Mutating a nanobody against a Methanobrevibacter ParA family protein

Target sequence: MRKKCVIFAQKIRTGEDTMKTVLIANQKGGVGKTLIADELCFSLERDKIPFNFYDLDNQGSAIHETTEDPDAVIQVVDTAGELTVRLTGWIEEADFIIVPTMMSNRDLAPLERMIGILQPWIDKGKPVLFVFNRWDRFNVTKEFISYFNKCYPDLKTAILSNTTAFNQAGAAGISIHEFQPSNIGCKQIEHIYSTVKYELNLKDWRLS

Starting nanobody: EVQLVESGGGLVQAGGSLRLSCVASGIDIGYINMAWYRQPPGNERDWVATIYPRGTIYADSVKGRFTVSRDNAKNTLYLQMNSLEPEDTATYYCWDLLDDIWGQGTLVTVSS

In silico complex, binder last:
Amino acid sequence: MRKKCVIFAQKIRTGEDTMKTVLIANQKGGVGKTLIADELCFSLERDKIPFNFYDLDNQGSAIHETTEDPDAVIQVVDTAGELTVRLTGWIEEADFIIVPTMMSNRDLAPLERMIGILQPWIDKGKPVLFVFNRWDRFNVTKEFISYFNKCYPDLKTAILSNTTAFNQAGAAGISIHEFQPSNIGCKQIEHIYSTVKYELNLKDWRLS
Amino acid sequence: EVQLVESGGGLVQAGGSLRLSCVASGIDIGYINMAWYRQPPGNERDWVATIYPRGTIYADSVKGRFTVSRDNAKNTLYLQMNSLEPEDTATYYCWDLLDDIWGQGTLVTVSS
């Protein structure tokens, strides 16, 4: 019964100008796409913003299942992460793109290739947020982020700490905010979510 | 050691303006993300704005009234607050997201 969500999401988006699409994409696996997708969905739930979620990764690790709300004003799409013609189509149709990445020595070249793929859309003003998942080596990660910001000053960034609280919240099927409200990960998710809301001009039911 | 020091708070009447400063030491704010948060009396800290190396985003409640800027030569982040309302009464904090460092805050009180 589940048809390919790529085609379905594209049809929904092109039919109504009020629906916004957040795409979570990277060619490299294991970089935190599903974590970010779930925490964004929890953030939308806390704000009582109706949304659709599409889990195209097929790994079954997300807390949220593919779901649709007839009143949805935003959809969150967790991609398979492969560079394909379908990924290019998703990039073109997205209103906001989140690119999760790690900060090891082995992540820089894949990240720069992803920047190269995205550059034509970034040049046209498409919002893209690069989310750096942290390693335990703070000096290396600070140097990585500082280097990135110098080389790409027009690209927006965010960070997620390598805290066990994210994994523990995921195992419990709840948000990090519910699991450990004092954890820095909560503020980091709030920062990512605030960036999405700003760029999409999304209603904030908590603030109204 | 990274330190952030907020200043410029005070008592102001509704409709008035204030400019807050956040002086940083131990880090170059020109290449990192910084944020302003506020904590109304008896409440949790609320996000106000985030500034990137280029560009700034704002909470809906302050958009159009508040402006964030930075002076890289002075390593200082600013929050210009205009058209202040009693609901803006709070202790205002700057935040270095990378190091998870907060300043001690500066109190803004807006009287009706």

The site spanned target helices bearing K142, N149 and I184 to Y198, strand residues T157 and I159, and the loop around P153 to K156. Numbering is sequential along each chain, not an antibody scheme, so every residue named above 112 belongs to the target. Nothing was measured experimentally: all structures and binding effects were computed.

In the starting model, the binder's CDR1 hydrogen-bonded to target N149 and T157. CDR2 lay against N149, the P153 loop, H191 and T195, with a salt bridge from binder R54 to target D154. CDR3 reached I159, I184, K187 and H191, and binder D99 paired with target K142. This design was the first running best.

Y52->W, in CDR2, greatly improved the predicted affinity. The tyrosine had rested on target K156. Tryptophan kept that contact, extended to T157 and T195, and hydrogen-bonded to the T157 backbone. Its larger ring probably filled the space better while offering an NH to the strand. Elsewhere, binder T50 gained a hydrogen bond to H191, and W95 and L98 gained packing on I184 and I145. This variant became the running best.

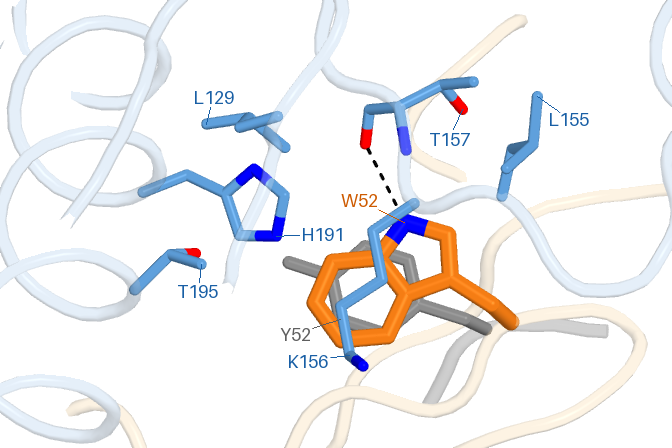
Y52->W near target K156, T157 and T195, with the old side chain gray, the new one orange and target residues blue. In every panel, a dashed line is a polar contact in that particular model; the text counts only contacts that most of the models share.

The Y58->H/D99->A form was predicted to grip the target far less tightly and was dropped. CDR2 position 58 only grazed target Y198 with either ring. In CDR3, alanine gave up the salt bridge to K142 and merely brushed W135 and R137, while binder R54 lost a backbone hydrogen bond to P153. The missing charge pair was a likely cause, though neither mutation was tried alone.

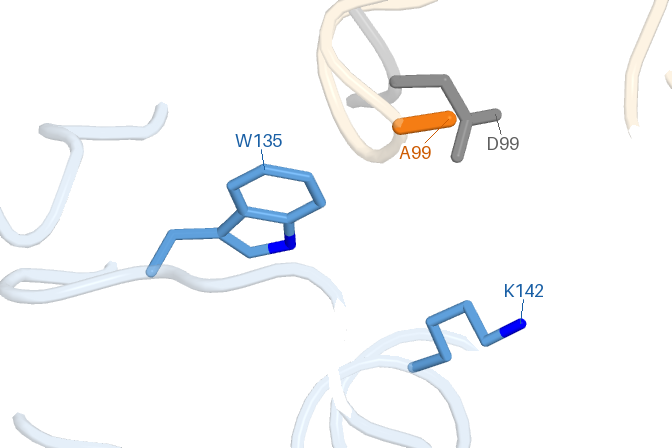
D99->A with target W135 and K142.

Swapping in I32->F gave a weaker binder in the prediction, so the running best stood. Both side chains at this CDR1 position made only glancing contact with target N149, which left the loss unexplained. The bulkier ring may have been awkward for the loop itself.

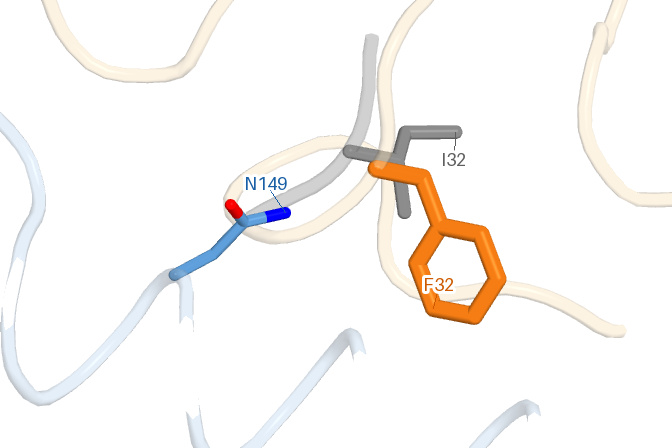
I32->F beside target N149.

The computed verdict on W52->K was strongly detrimental, and tryptophan stayed. It had covered target K156, T157 and T195 and bonded to the strand backbone, whereas the lysine variant could not be placed reliably. A flexible, positive chain beside K156 was presumably a poor substitute for either aromatic ring tried here.

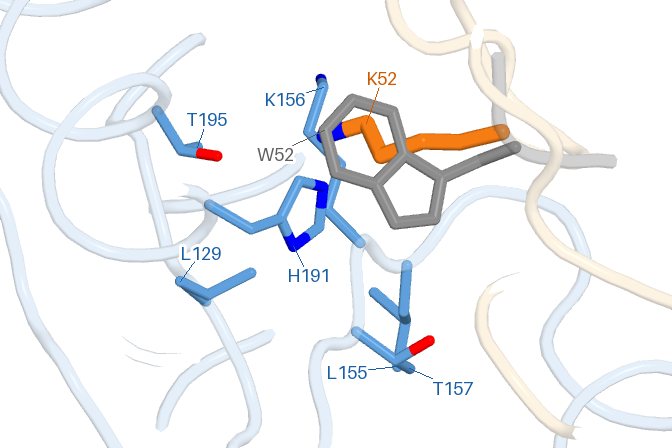
W52->K laid onto the earlier design's pose, near target K156, T157 and T195.

After Y31->G, the predicted affinity was lower, and the mutation was discarded. Glycine preserved the backbone hydrogen bond from CDR1 to target N149 but lost the tyrosine's packing on N149 and K150. The ring therefore seemed to contribute in its own right, although glycine could also have loosened the loop.

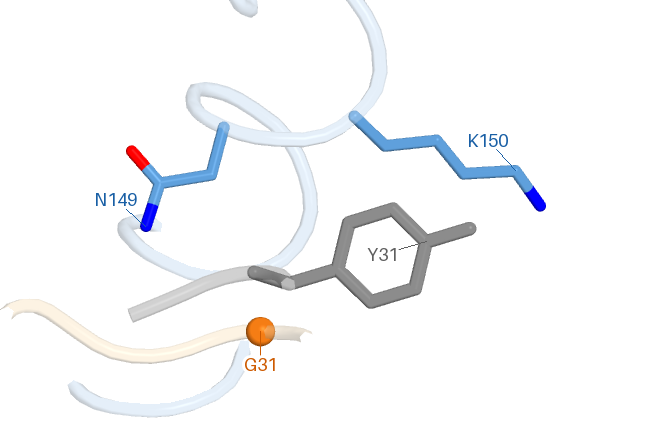
Y31->G with target N149 and K150.

With P53->R in place, the binder was expected to bind much worse, and proline was retained. This CDR2 residue had nestled against target N149 and P153; with arginine, no dependable complex emerged. A long, charged side chain probably suited that close fit badly, and removing proline may have relaxed the turn presenting binder W52 and R54.

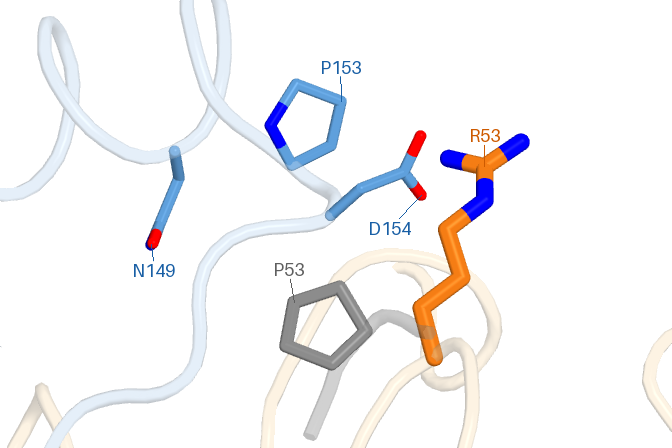
P53->R near target N149, P153 and D154.

Predicted affinity was severely compromised by I57->R, which was rejected. The CDR2 isoleucine had lain against target T195 and Y198, and the arginine variant had no trustworthy binding geometry. That helix surface apparently preferred a compact nonpolar partner, even with acidic E199 nearby.

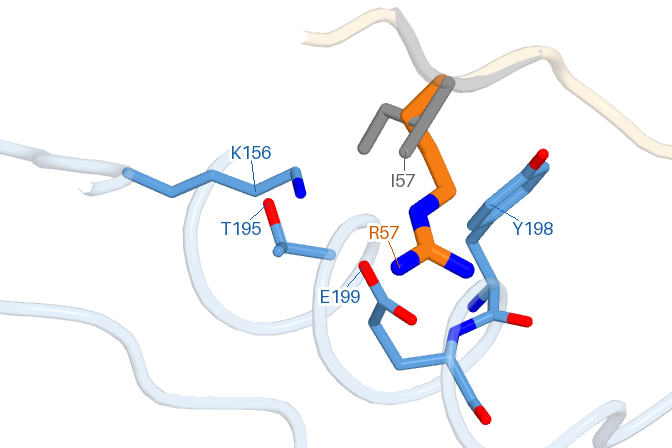
I57->R laid onto the earlier design's pose, near target T195, Y198 and E199.

The N33->I form held the target less tightly in the model and was set aside. The CDR1 asparagine had hydrogen-bonded to both the backbone and side chain of target T157. Isoleucine still touched that residue but had no polar side-chain atoms, suggesting that packing alone could not replace the bonds.

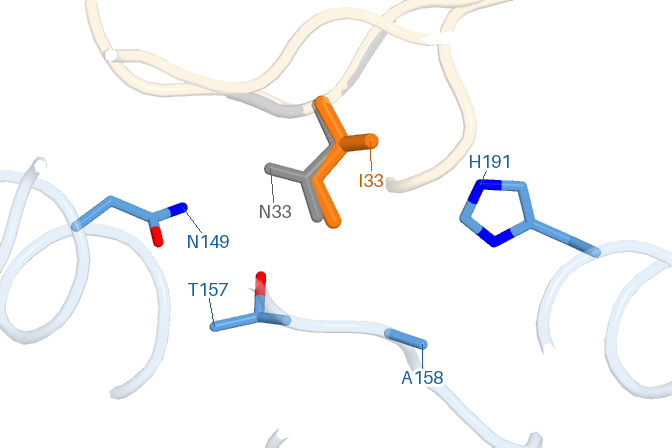
N33->I near target N149 and T157.

Swapping in L97->I made a stronger predicted binder, which became the running best. Both residues sat against target H191, so the contacts did not explain the gain. Isoleucine branches closer to the backbone and may have fitted the surface better or steadied CDR3.

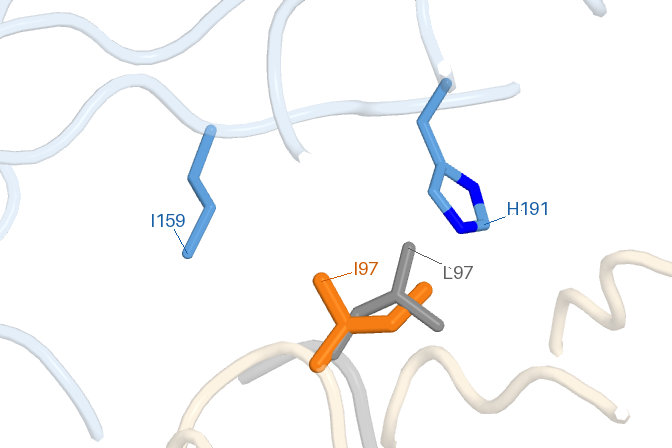
L97->I with target I159 and H191.

Y31->K was computed to be highly detrimental and was not kept. Tyrosine had leaned on target K150 while its backbone bonded to N149; the lysine variant found no convincing pose. Like glycine, lysine removed the ring, but it also brought positive charge near K150, which could account for the larger penalty.

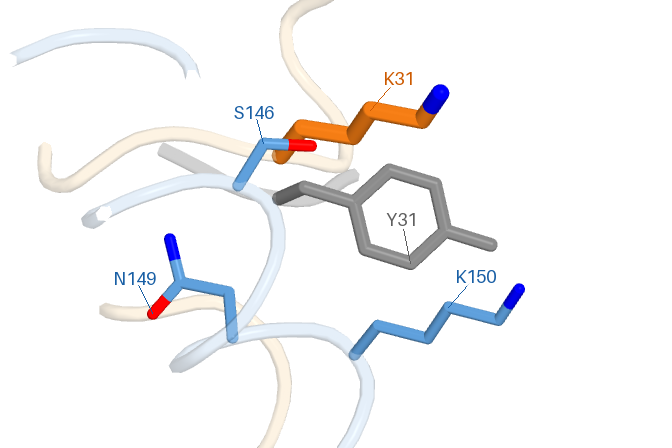
Y31->K near target S146, N149 and K150.

After N33->P, the modelled affinity was lower, leaving the running best unchanged. Proline lost the hydrogen bonds to target T157 and only skimmed it and N149. Contact with target Y198 also passed from binder I57 and K63 to W47 and D60, suggesting a shifted pose. As with isoleucine, the lack of a polar side chain was a plausible cause.

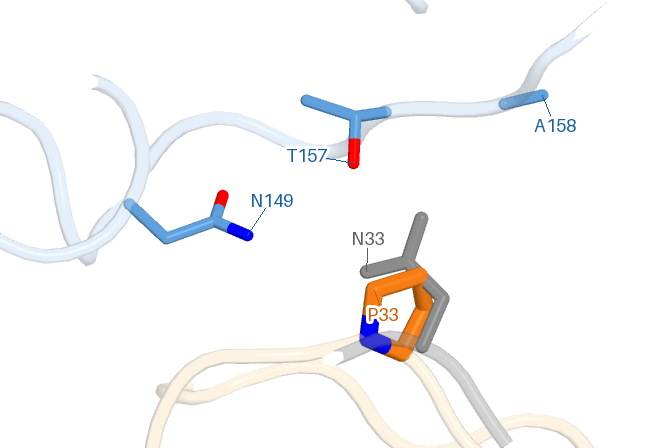
N33->P near target N149, T157 and A158.

With L98->Y in CDR3, the binder was expected to bind worse, so leucine remained. Both residues packed into the hydrophobic patch of target W135, I145 and I159. The tyrosine variant, however, lacked the backbone hydrogen bond to W135, and binder R54 lost its packing on D154. The larger ring may have pushed the loop out of position.

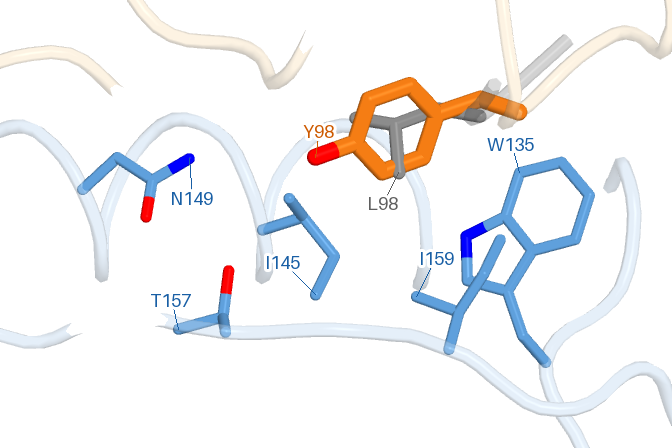
L98->Y among target W135, I145 and I159.

I57->D sharply compromised the predicted affinity and was discarded. Isoleucine had covered target T195 and Y198, while the aspartate variant yielded no reliable arrangement. Since both charges fared badly here, loss of nonpolar packing was a simpler explanation than repulsion from target E199 alone.

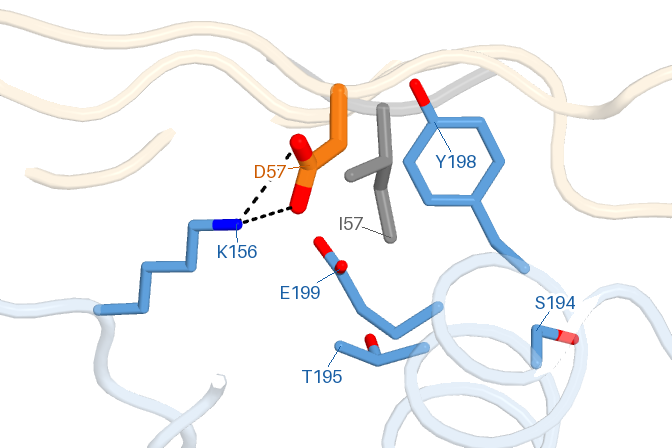
I57->D near target T195, Y198 and E199.

The N33->G/Y58->L form had a far weaker predicted grip and was not carried forward. Glycine lost the bonds to target T157 and made no lasting contact, while position 58 stayed at the fringe of Y198. Binder T50 and W95 also lost packing on H191 and K187. The result fitted the earlier losses at position 33, but a share from Y58->L could not be excluded.

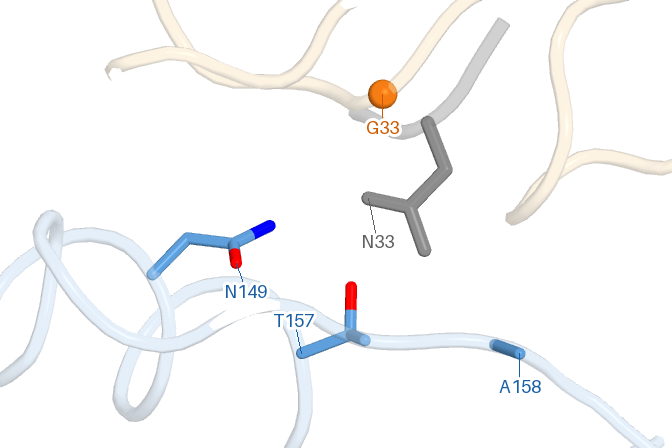
N33->G near target N149, T157 and A158.

Swapping in T50->N strengthened predicted binding and gave a new running best. The CDR2 threonine had packed against target H191 and hydrogen-bonded to it. Asparagine kept the packing but bonded to S194 and T195 instead. Its longer reach and an amide that both donates and accepts probably suited these helix hydroxyls.

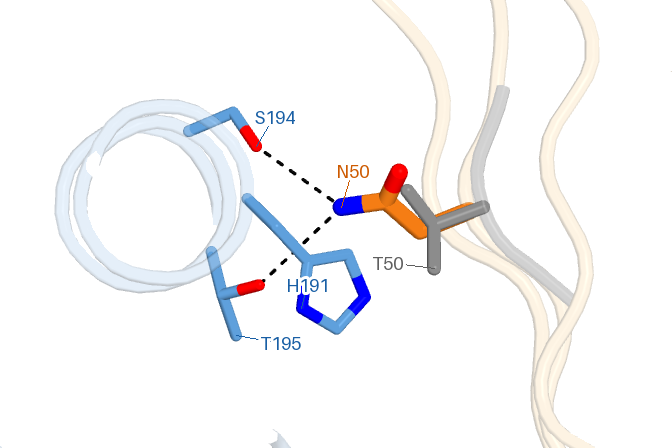
T50->N with target H191, S194 and T195.

The computed verdict on I32->A/G55->S was beneficial, and the pair entered the running best. Alanine gave up a marginal touch on target N149, while serine in CDR2 settled against K156, where glycine had made no steady contact. Binder Y31 gained packing on N149, and N33 lost its bond to the T157 backbone. Either the added contact or reduced bulk in CDR1 could have helped; the mutations were not separated.

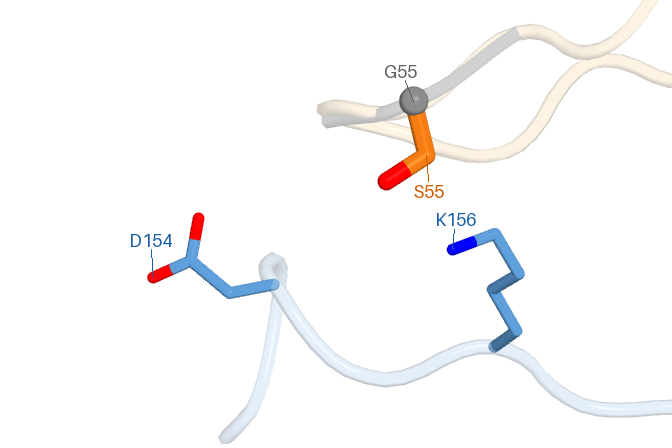
G55->S beside target D154 and K156.

The best design overall carried I32->A/T50->N/Y52->W/G55->S/L97->I. It was predicted to bind far better than the start, with a confidently modelled interface.

Final nanobody: EVQLVESGGGLVQAGGSLRLSCVASGIDIGYANMAWYRQPPGNERDWVANIWPRSTIYADSVKGRFTVSRDNAKNTLYLQMNSLEPEDTATYYCWDILDDIWGQGTLVTVSS

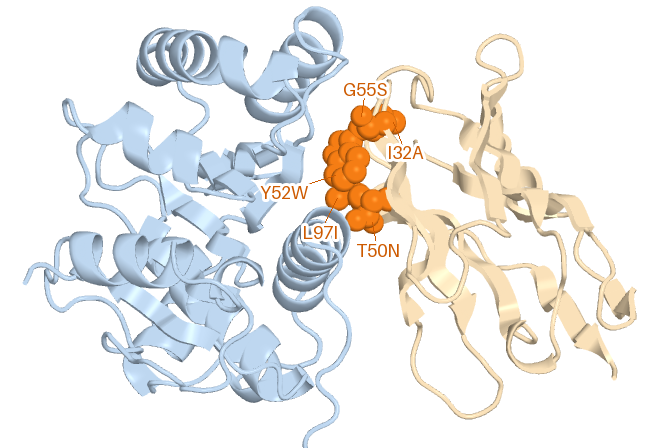
The whole final complex, with the target pale blue, the binder pale orange and side chains that differ from the start as orange spheres.

Against this target, the predictions favored a large aromatic at binder position 52, with tryptophan spanning target K156, T157, H191 and T195 and bonding to the strand backbone. Around it they favored asparagine at 50 for S194 and T195, and asparagine at 33, which finally bonded to N149 and T157. Tyrosine at 31 and proline at 53 suited the surface around N149. Aliphatic side chains were preferred at 57 against T195 and Y198, at 97 (isoleucine) against I159 and H191, and at 98 (leucine) against W135, I145 and I159.

The favored design also kept the salt bridges from binder R54 to target D154 and from binder D99 to target K142, though neither was tested in isolation. Alanine at 32 and serine at 55 were supported only as a pair. The predictions argued most strongly against the charged replacements tried at 31, 52, 53 and 57, and also against glycine at 31, bulky rings at 32 or 98, and removing the amide at 33.